Q: The target is an iron-sulfur cluster biosynthesis family protein from Paenibacillus, and the sequence shown may be only one domain of it. The binder is a minibinder of 71 residues. Here are both starting sequences.
Target: MHIQITDLAAQRLTESLNDQPGYFKVFYDMEGCGCNGIVVLLIVDEPAALDEQIETNLVPFYVDPKHQLNLESSMKLDSQANYSAYTLSSDSGVISSNLRLRDARAAAVGTASASDACML
Starting binder: QNIIVKIIRILMKIILRLIRIKMKKAKDPEKGRKLTKRAERIYNYFVENEDEADEKDALLYYHMLMNILRQ

Structure prediction before any mutation:
Amino acid sequence: MHIQITDLAAQRLTESLNDQPGYFKVFYDMEGCGCNGIVVLLIVDEPAALDEQIETNLVPFYVDPKHQLNLESSMKLDSQANYSAYTLSSDSGVISSNLRLRDARAAAVGTASASDACML
Amino acid sequence: QNIIVKIIRILMKIILRLIRIKMKKAKDPEKGRKLTKRAERIYNYFVENEDEADEKDALLYYHMLMNILRQ
Repeated sequence: MHIQITDLAAQRLTESLNDQPGYFKVFYDMEGCGCNGIVVLLIVDEPAALDEQIETNLVPFYVDPKHQLNLESSMKLDSQANYSAYTLSSDSGVISSNLRLRDARAAAVGTASASDACML
Repeated sequence: QNIIVKIIRILMKIILRLIRIKMKKAKDPEKGRKLTKRAERIYNYFVENEDEADEKDALLYYHMLMNILRQ
């Protein structure tokens, strides 16, 4: 399983770490803020023990084995021109045309815990 | 065994059948076959692991199939 990351996407991903340690994880979010069963890209403090590694041309990505069923063996991650989201695609078509990056590291989540506003 | 999980399995079987019908009419037959294979892989994985699946797992696979059907 491999994701080919474009140069622009690689730059944006690296910038999103804000010089802090973190790992990228492909996540199928079924709950909350209008993410009713859509793919998101998380930044996490550590991969989960059961996460599978996805090879890329930048850094390894991670995925829950249950979520990887929705992925293909060869994929491309591209940055949208408007800089607001990414596109994850494969030979069989687009997996997500509006792939959002969400920082789920403990420092960011602690700050955002009041943001259960998605339920508001 | 969770009754909700069993109900979701039945719904997933119906959705898989709908996917097969739709992808036979796909403009690009190769993409249709690949999407059908992905849908079958998801359904078979859920069935093979049904005893370990909870409601969240079943909903996860249900949503994956629905997203394929909408393509």
How does the starting design sit on the target?

A: It has no reliable predicted position there, so no binder residue can be assigned a partner. The binder itself is modelled as three helices, with helices 2 and 3 covering roughly its second half. The structures are predicted and the verdicts on binding are computed from them; nothing here is measured. Each trial is compared with the current lead, which at first is this starting design.

Q: Trial 1 is Phe46→Ala, on helix 2. What does removing that large aromatic side chain do?

A: It is predicted to boost binding, and the change becomes the current lead. The contacts don't explain why. The starting model offers no dependable contacts for Phe46, and in the new one Ala46 has no steady contact with the target. What does change is that the complex now has a pose that can be read, so later mutations can be judged against real neighbours.

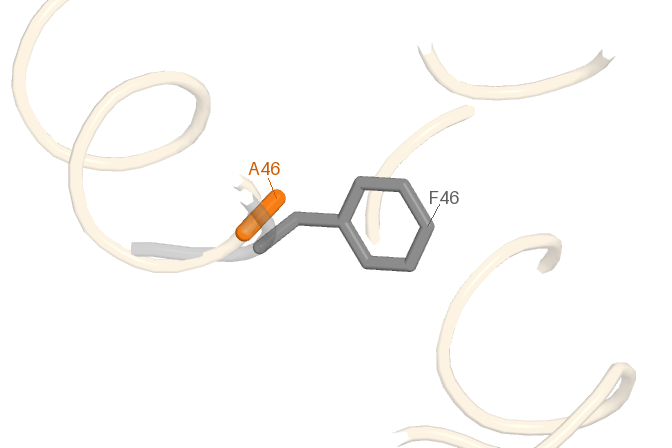
Close-up of Phe46→Ala, with the old side chain in gray and the new one in orange; target residues would be blue, but none is close enough to be drawn. Dashes in these pictures mark polar contacts in a single prediction; the description keeps to bonds found in a majority of the models.

Q: Trial 2 is Met64→Thr, on helix 3. How does the shorter, more polar side chain fare?

A: Binding is predicted to diminish sharply, so Met64 stays. In the current lead it packs against the target's Tyr28, His67 and Asn70. With threonine the model no longer settles on a dependable pose, so there are no new contacts to read. A likely reason is size: threonine is too short to fill the space that methionine's long, nonpolar chain covers.

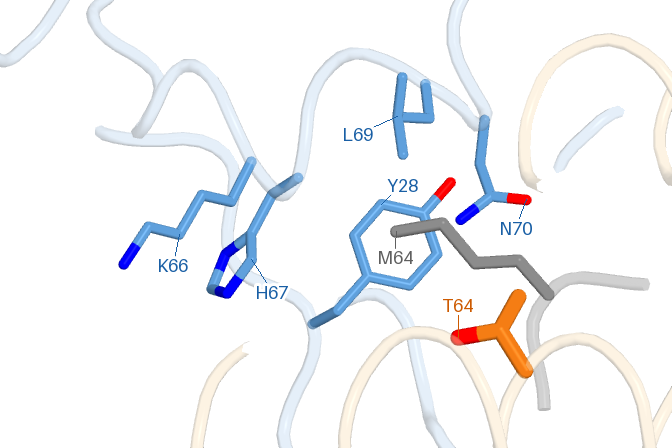
Close-up of Met64→Thr with the target's Tyr28, Lys66, His67, Leu69 and Asn70.

Q: Trial 3 is Asp57→Ala, near the start of helix 3. Does the charge there matter?

A: It seems to, because this mutation is predicted to diminish binding by a large margin. The current lead keeps Asp57, whose negative charge forms a salt bridge with the target's Lys66 as well as packing on it. Alanine has no charge to offer that lysine, which probably accounts for the loss. The pose itself becomes unreliable.

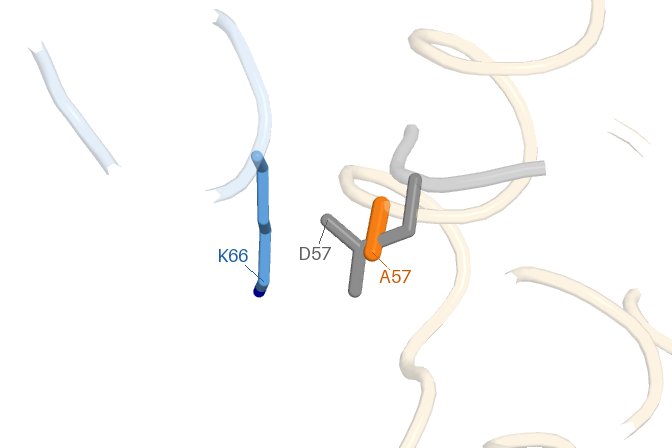
Close-up of Asp57→Ala with the target's Lys66.

Q: Trial 4 makes two mutations on helix 3, Tyr61→Arg and Asn67→Met. What happens?

A: Together they are predicted to diminish binding greatly, and neither is kept. Tyr61 had packed on the target's Leu69, while Asn67 had hydrogen-bonded to Tyr28. The pair may fail because arginine puts a charge beside a nonpolar leucine and methionine cannot replace the hydrogen bond. The trial can't say which mutation does more harm, and no trustworthy pose remains to show it.

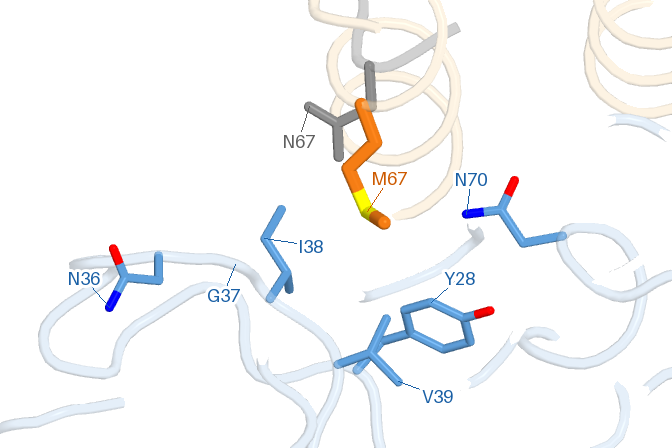
Close-up of Asn67→Met with the target's Tyr28, Asn36, Gly37, Ile38, Val39 and Asn70.

Q: Trial 5 moves to helix 2 with Arg41→Met and Tyr45→His. How do they do?

A: A large predicted loss of binding follows, and the current lead is unchanged. Arg41's side chain had hydrogen-bonded to the backbone of the target's Leu69 and Leu71, and Tyr45 had packed on Leu69. Methionine can't make those hydrogen bonds, which may be part of the cause, but the two mutations came together and the share of each is unknown.

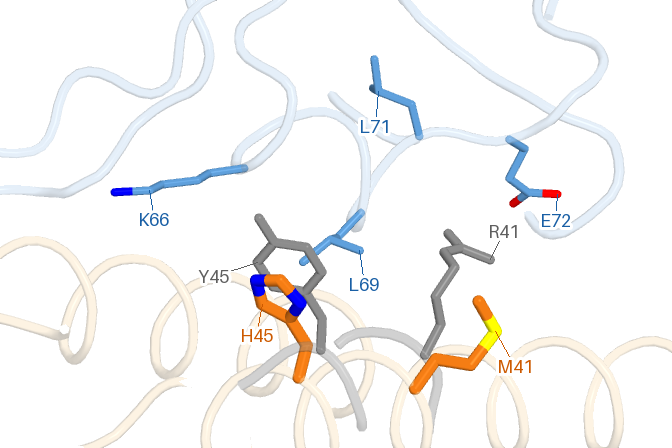
Close-up of Arg41→Met and Tyr45→His with the target's Lys66, Leu69, Leu71 and Glu72.

Q: Trial 6 makes three mutations on helix 3: Asp57→Tyr, His63→Val and Asn67→Thr. What is the result?

A: The trio is predicted to diminish binding severely, so all three original residues stay. The current lead has Asp57 paired with the target's Lys66, His63 packed on Met30 and Asn67 hydrogen-bonded to Tyr28. Losing the charge at 57 is a plausible contributor, since alanine there also fails on its own. The parts played by valine and threonine can't be separated.

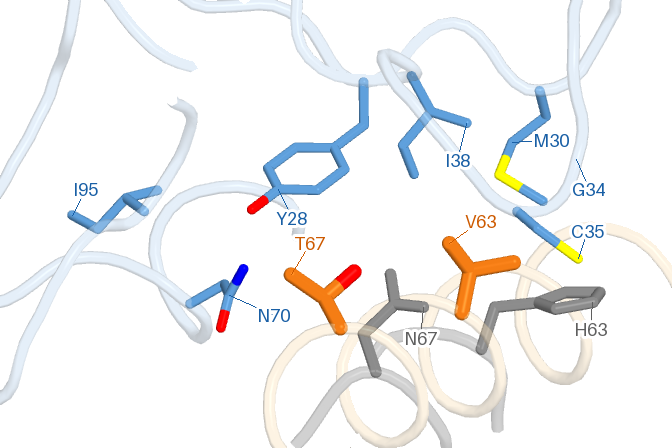
Close-up of His63→Val and Asn67→Thr with the target's Tyr28, Met30, Gly34, Cys35, Ile38, Asn70 and Ile95.

Q: Trial 7 combines Arg38→Lys on helix 2 with Asp57→Asn and Leu60→Gln on helix 3. Are these milder swaps tolerated?

A: Not as a set: predicted binding drops steeply, and the current lead stands. Arg38 had formed a salt bridge with the target's Glu72, a hydrogen bond to Ser92, and packing on Asn70 and Glu72. Leu60 had packed on Tyr28, Met30, Lys66 and His67. Asparagine resembles aspartate in size but is neutral, so it can't keep the salt bridge with Lys66. That may contribute, though the effects of the other two remain open.

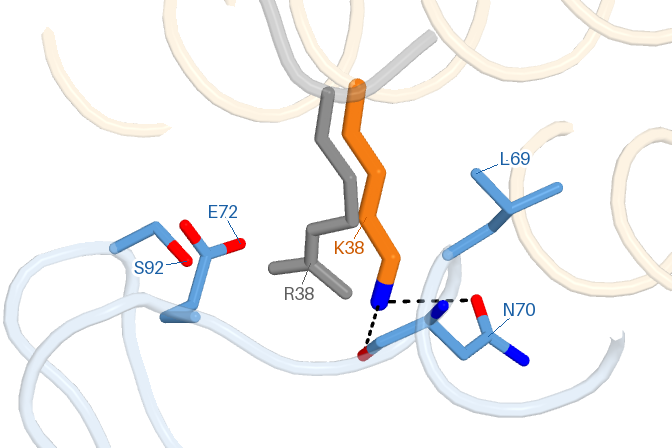
Close-up of Arg38→Lys with the target's Leu69, Asn70, Glu72 and Ser92.

Q: Trial 8 pairs Leu59→Ile with Tyr61→His, both on helix 3. What do they do?

A: They are predicted to diminish binding heavily, and neither is carried forward. Leu59 had only a slight contact with the target's Met30, whereas Tyr61 packed on Leu69. Histidine is smaller and more polar than tyrosine, so it may cover that leucine less well. This is only an inference, because the two mutations weren't tested apart.

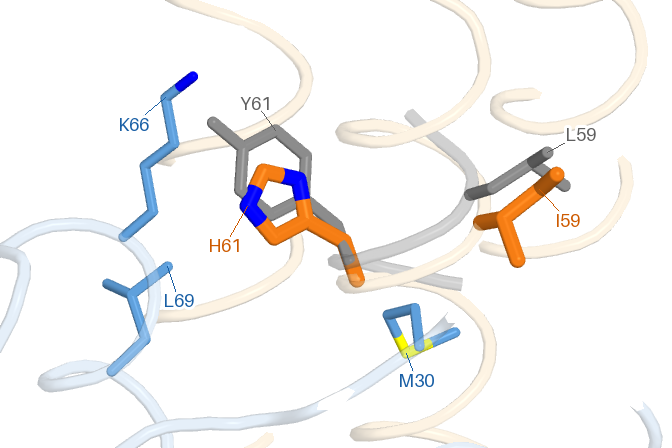
Close-up of Tyr61→His and Leu59→Ile with the target's Met30, Lys66 and Leu69.

Q: Trial 9 is Lys56→Arg, on helix 3, which keeps the positive charge. Does it matter?

A: Binding is predicted to stay about the same, and the current lead keeps Lys56. That lysine forms a salt bridge with the target's Glu31, while Arg56 makes only light contact with Met30 and Glu31. Since the salt bridge goes without a clear penalty, it probably adds little.

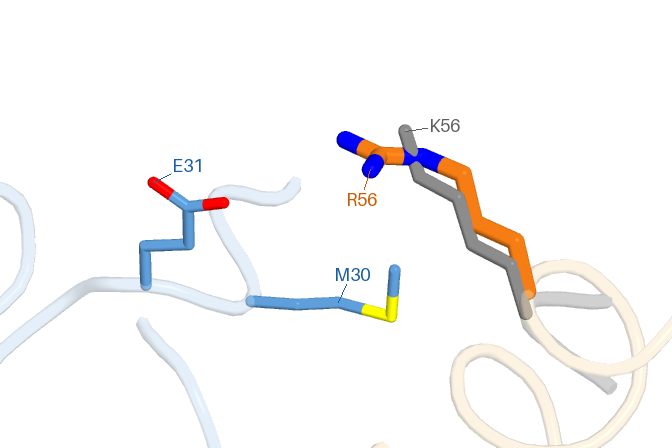
Close-up of Lys56→Arg with the target's Met30 and Glu31.

Q: Trial 10 is Lys34→Leu, on helix 2. What comes of trading a charge for a nonpolar chain?

A: This one is predicted to boost binding, so Leu34 joins the current lead. Lys34 had packed on the target's Asp91 and Ser92 and formed a salt bridge with Asp91. Leucine gives up the salt bridge but still packs on both residues. Elsewhere, the binder's Arg70 loses a hydrogen bond to Asn36. Perhaps nonpolar packing suits this spot better than a charge, though the contact lists alone show more lost than gained.

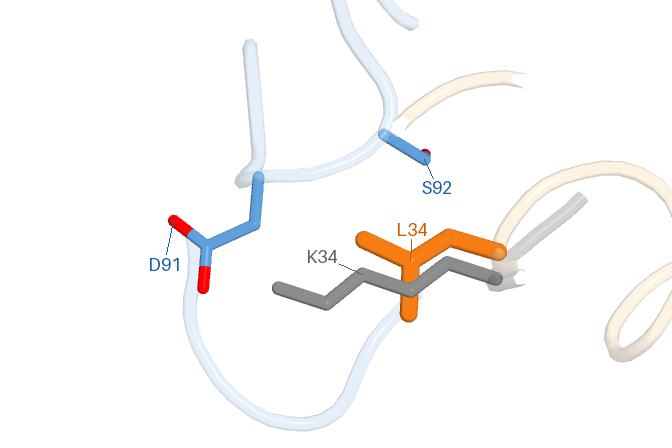
Close-up of Lys34→Leu with the target's Asp91 and Ser92.

Q: Trial 11 is Asn67→Ile, on helix 3. What does a purely nonpolar side chain do there?

A: It is predicted to diminish binding by a wide margin, and Asn67 remains. In the current lead, its side chain hydrogen-bonds to the target's Tyr28 and to the backbone of Asn36. Isoleucine can form neither bond, the likeliest reason for the loss. With this mutation tested alone, the fault lies clearly at position 67.

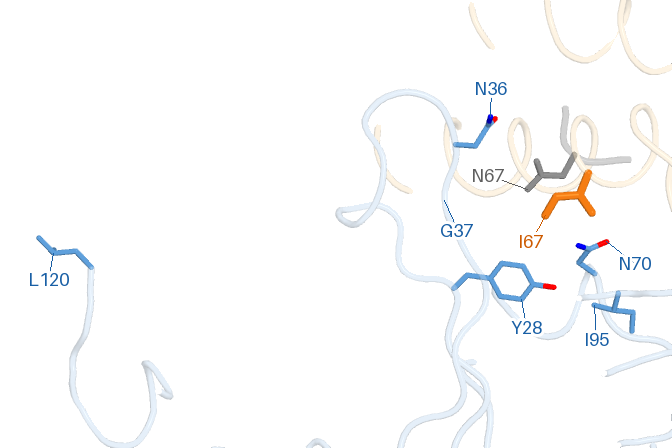
Close-up of Asn67→Ile with the target's Tyr28, Asn36, Gly37, Asn70, Ile95 and Leu120.

Q: Trial 12 puts His63→Ser and Arg70→Gln together on helix 3. How does the pair do?

A: The pair is predicted to boost binding, and both mutations enter the current lead. His63 had packed on the target's Met30 and Asn36 and hydrogen-bonded to Asn36. Ser63 instead packs on Tyr28 and Met30, and it hydrogen-bonds to Tyr28 and to the backbone of Gly37. Gln70 gains a hydrogen bond to Asn36, where Arg70 had only a light touch, and the unchanged Asn67 gains one to Asn36 too. Small or neutral polar groups seem to suit this polar patch, but the credit is shared.

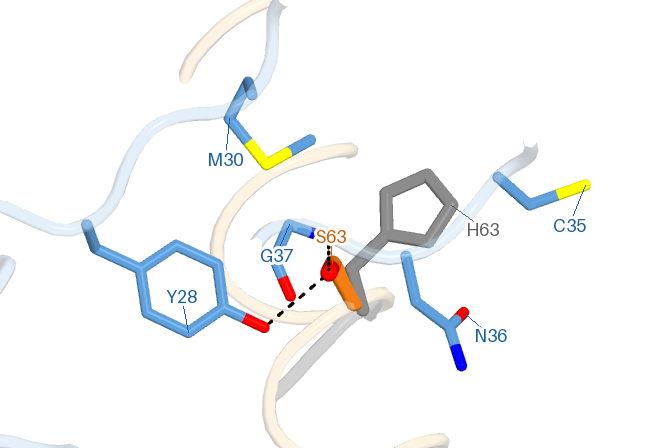
Close-up of His63→Ser with the target's Tyr28, Met30, Cys35, Asn36 and Gly37.

Q: Trial 13 is Arg41→Lys on helix 2 with Leu60→Phe on helix 3. Does keeping the positive charge at 41 suffice?

A: Apparently not, as the two together are predicted to diminish binding strongly; the current lead keeps Arg41 and Leu60. Here the pose survives. Lys41 packs on the target's Leu69 but loses Arg41's hydrogen bonds to the backbone of Leu69 and Leu71 and its salt bridge with Glu72. Phe60 touches the same four residues as Leu60. Arginine can form more hydrogen bonds than lysine, which may explain much of the drop, though Phe60 can't be cleared.

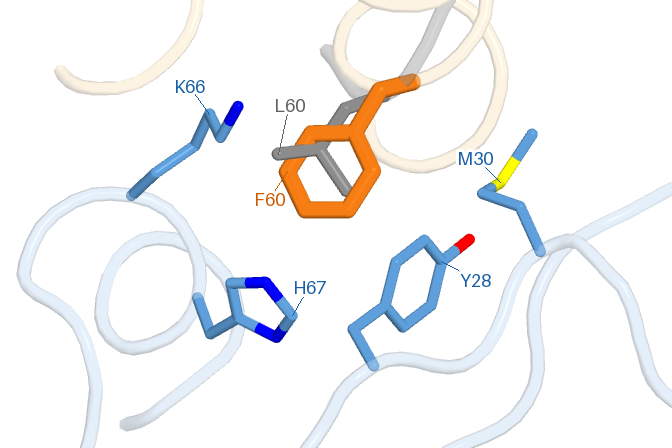
Close-up of Leu60→Phe with the target's Tyr28, Met30, Lys66 and His67.

Q: Trial 14 has Glu30→Lys on helix 2, plus Leu59→Met and Tyr61→Phe on helix 3. What do the three do?

A: As a group they are predicted to boost binding, and all three join the current lead. Glu30 had no steady target contact, whereas Lys30 forms a salt bridge with the target's Asp91, as opposite charges allow. Met59 touches Met30 as lightly as Leu59 did. Phe61 keeps Tyr61's packing on Lys66 and Leu69, so the hydroxyl isn't needed for that contact. Which mutation matters most is unresolved.

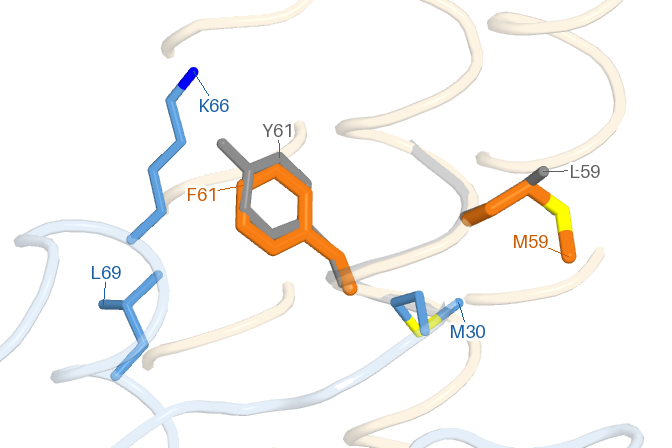
Close-up of Tyr61→Phe and Leu59→Met with the target's Met30, Lys66 and Leu69.

Q: Trial 15 is Ile15→Leu, on helix 1. Does it register?

A: Hardly: predicted binding is essentially unchanged, and Ile15 stays in the current lead. Neither side chain has a steady contact with the target, and the two are alike in size and polarity, so a flat result is unsurprising.

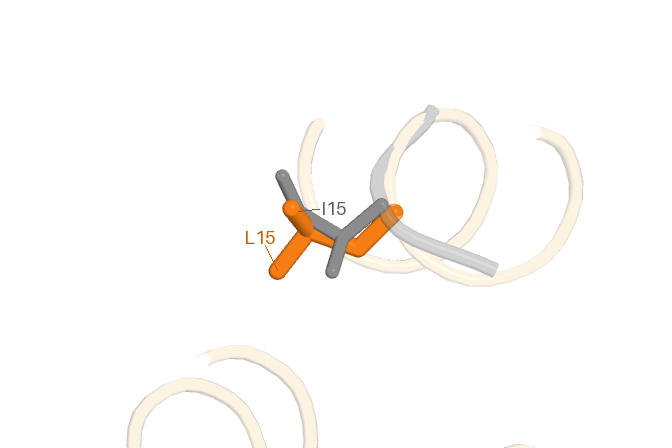
Close-up of Ile15→Leu, with no target residue close enough to be drawn.

Q: Trial 16 is Arg41→Met alone, on helix 2. What does it show?

A: On its own, it is predicted to diminish binding by a large amount, so Arg41 stays. Arg41 hydrogen-bonds to the backbone of the target's Leu69 and Leu71, packs on Leu69 and pairs with Glu72. Met41 has no steady contact at all. The binder's Arg38 also loses its hydrogen bond to Ser92, and Tyr45 its packing on Lys66. Methionine's lack of charge and hydrogen-bonding ability is the probable cause.

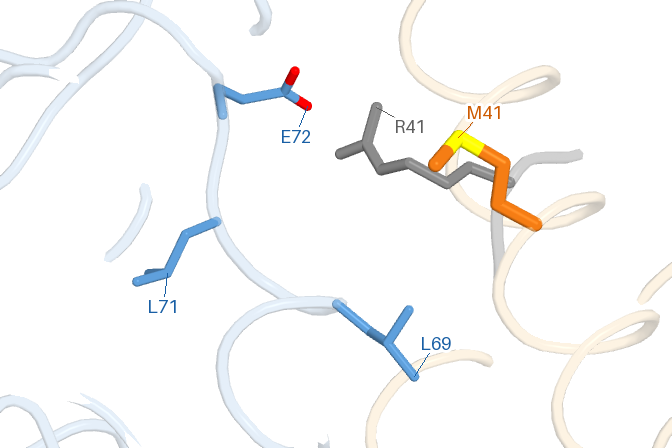
Close-up of Arg41→Met with the target's Leu69, Leu71 and Glu72.

Q: Which design leads at the end?

A: The lead from trial 14 does. It carries Glu30→Lys, Lys34→Leu, Phe46→Ala, Leu59→Met, Tyr61→Phe, His63→Ser and Arg70→Gln, and its predicted binding is far better than the starting design's, with a confidently placed interface.
Final binder: QNIIVKIIRILMKIILRLIRIKMKKAKDPKKGRLLTKRAERIYNYAVENEDEADEKDAMLFYSMLMNILQQ

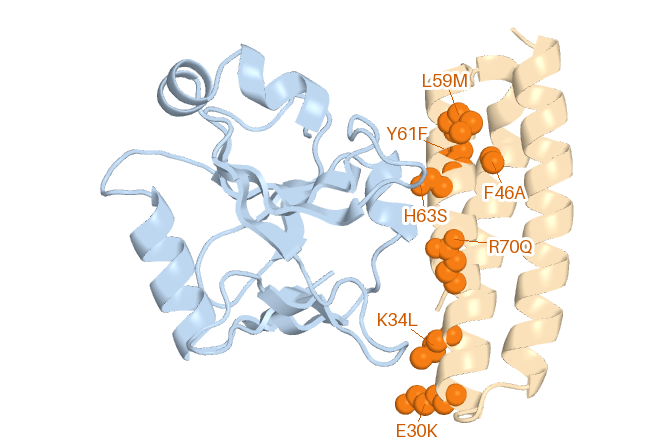
The whole final complex, with the target in pale blue, the binder in pale orange, and the side chains that differ from the start as orange spheres.

Q: What, then, does this target want from a binder?

A: The predictions favor two neighbouring helices that match charge, hydrogen bonds and nonpolar packing to distinct parts of the surface. On helix 2, Arg41 is the clearest need: methionine fails there alone, and lysine fails alongside another mutation. Arg38 likewise reaches the target's Glu72 and Ser92, but it was never tested alone. Near Asp91 and Ser92, a nonpolar Leu34 is favored, with a positive Lys30 close by, though Lys30 gained its place in a group.

On helix 3, position 57 wants a negative charge for the target's Lys66, and position 64 a long nonpolar chain against Tyr28, His67 and Asn70. Position 67 wants asparagine for its hydrogen bonds around Tyr28, Asn36 and Gly37. Ser63 and Gln70 suit the same polar patch as a pair. An aromatic residue at 61 fits over Lys66 and Leu69, while arginine and histidine appear only in losing combinations. Leu60 packs across Tyr28, Met30 and His67, and its replacements also failed only in company.

What to avoid is removing the charge at 57 or 41, shortening Met64, or putting a nonpolar side chain at 67. Positions 15 and 56 tolerate similar residues, so they are less promising places to seek gains. Whether any of these designs really binds remains unknown.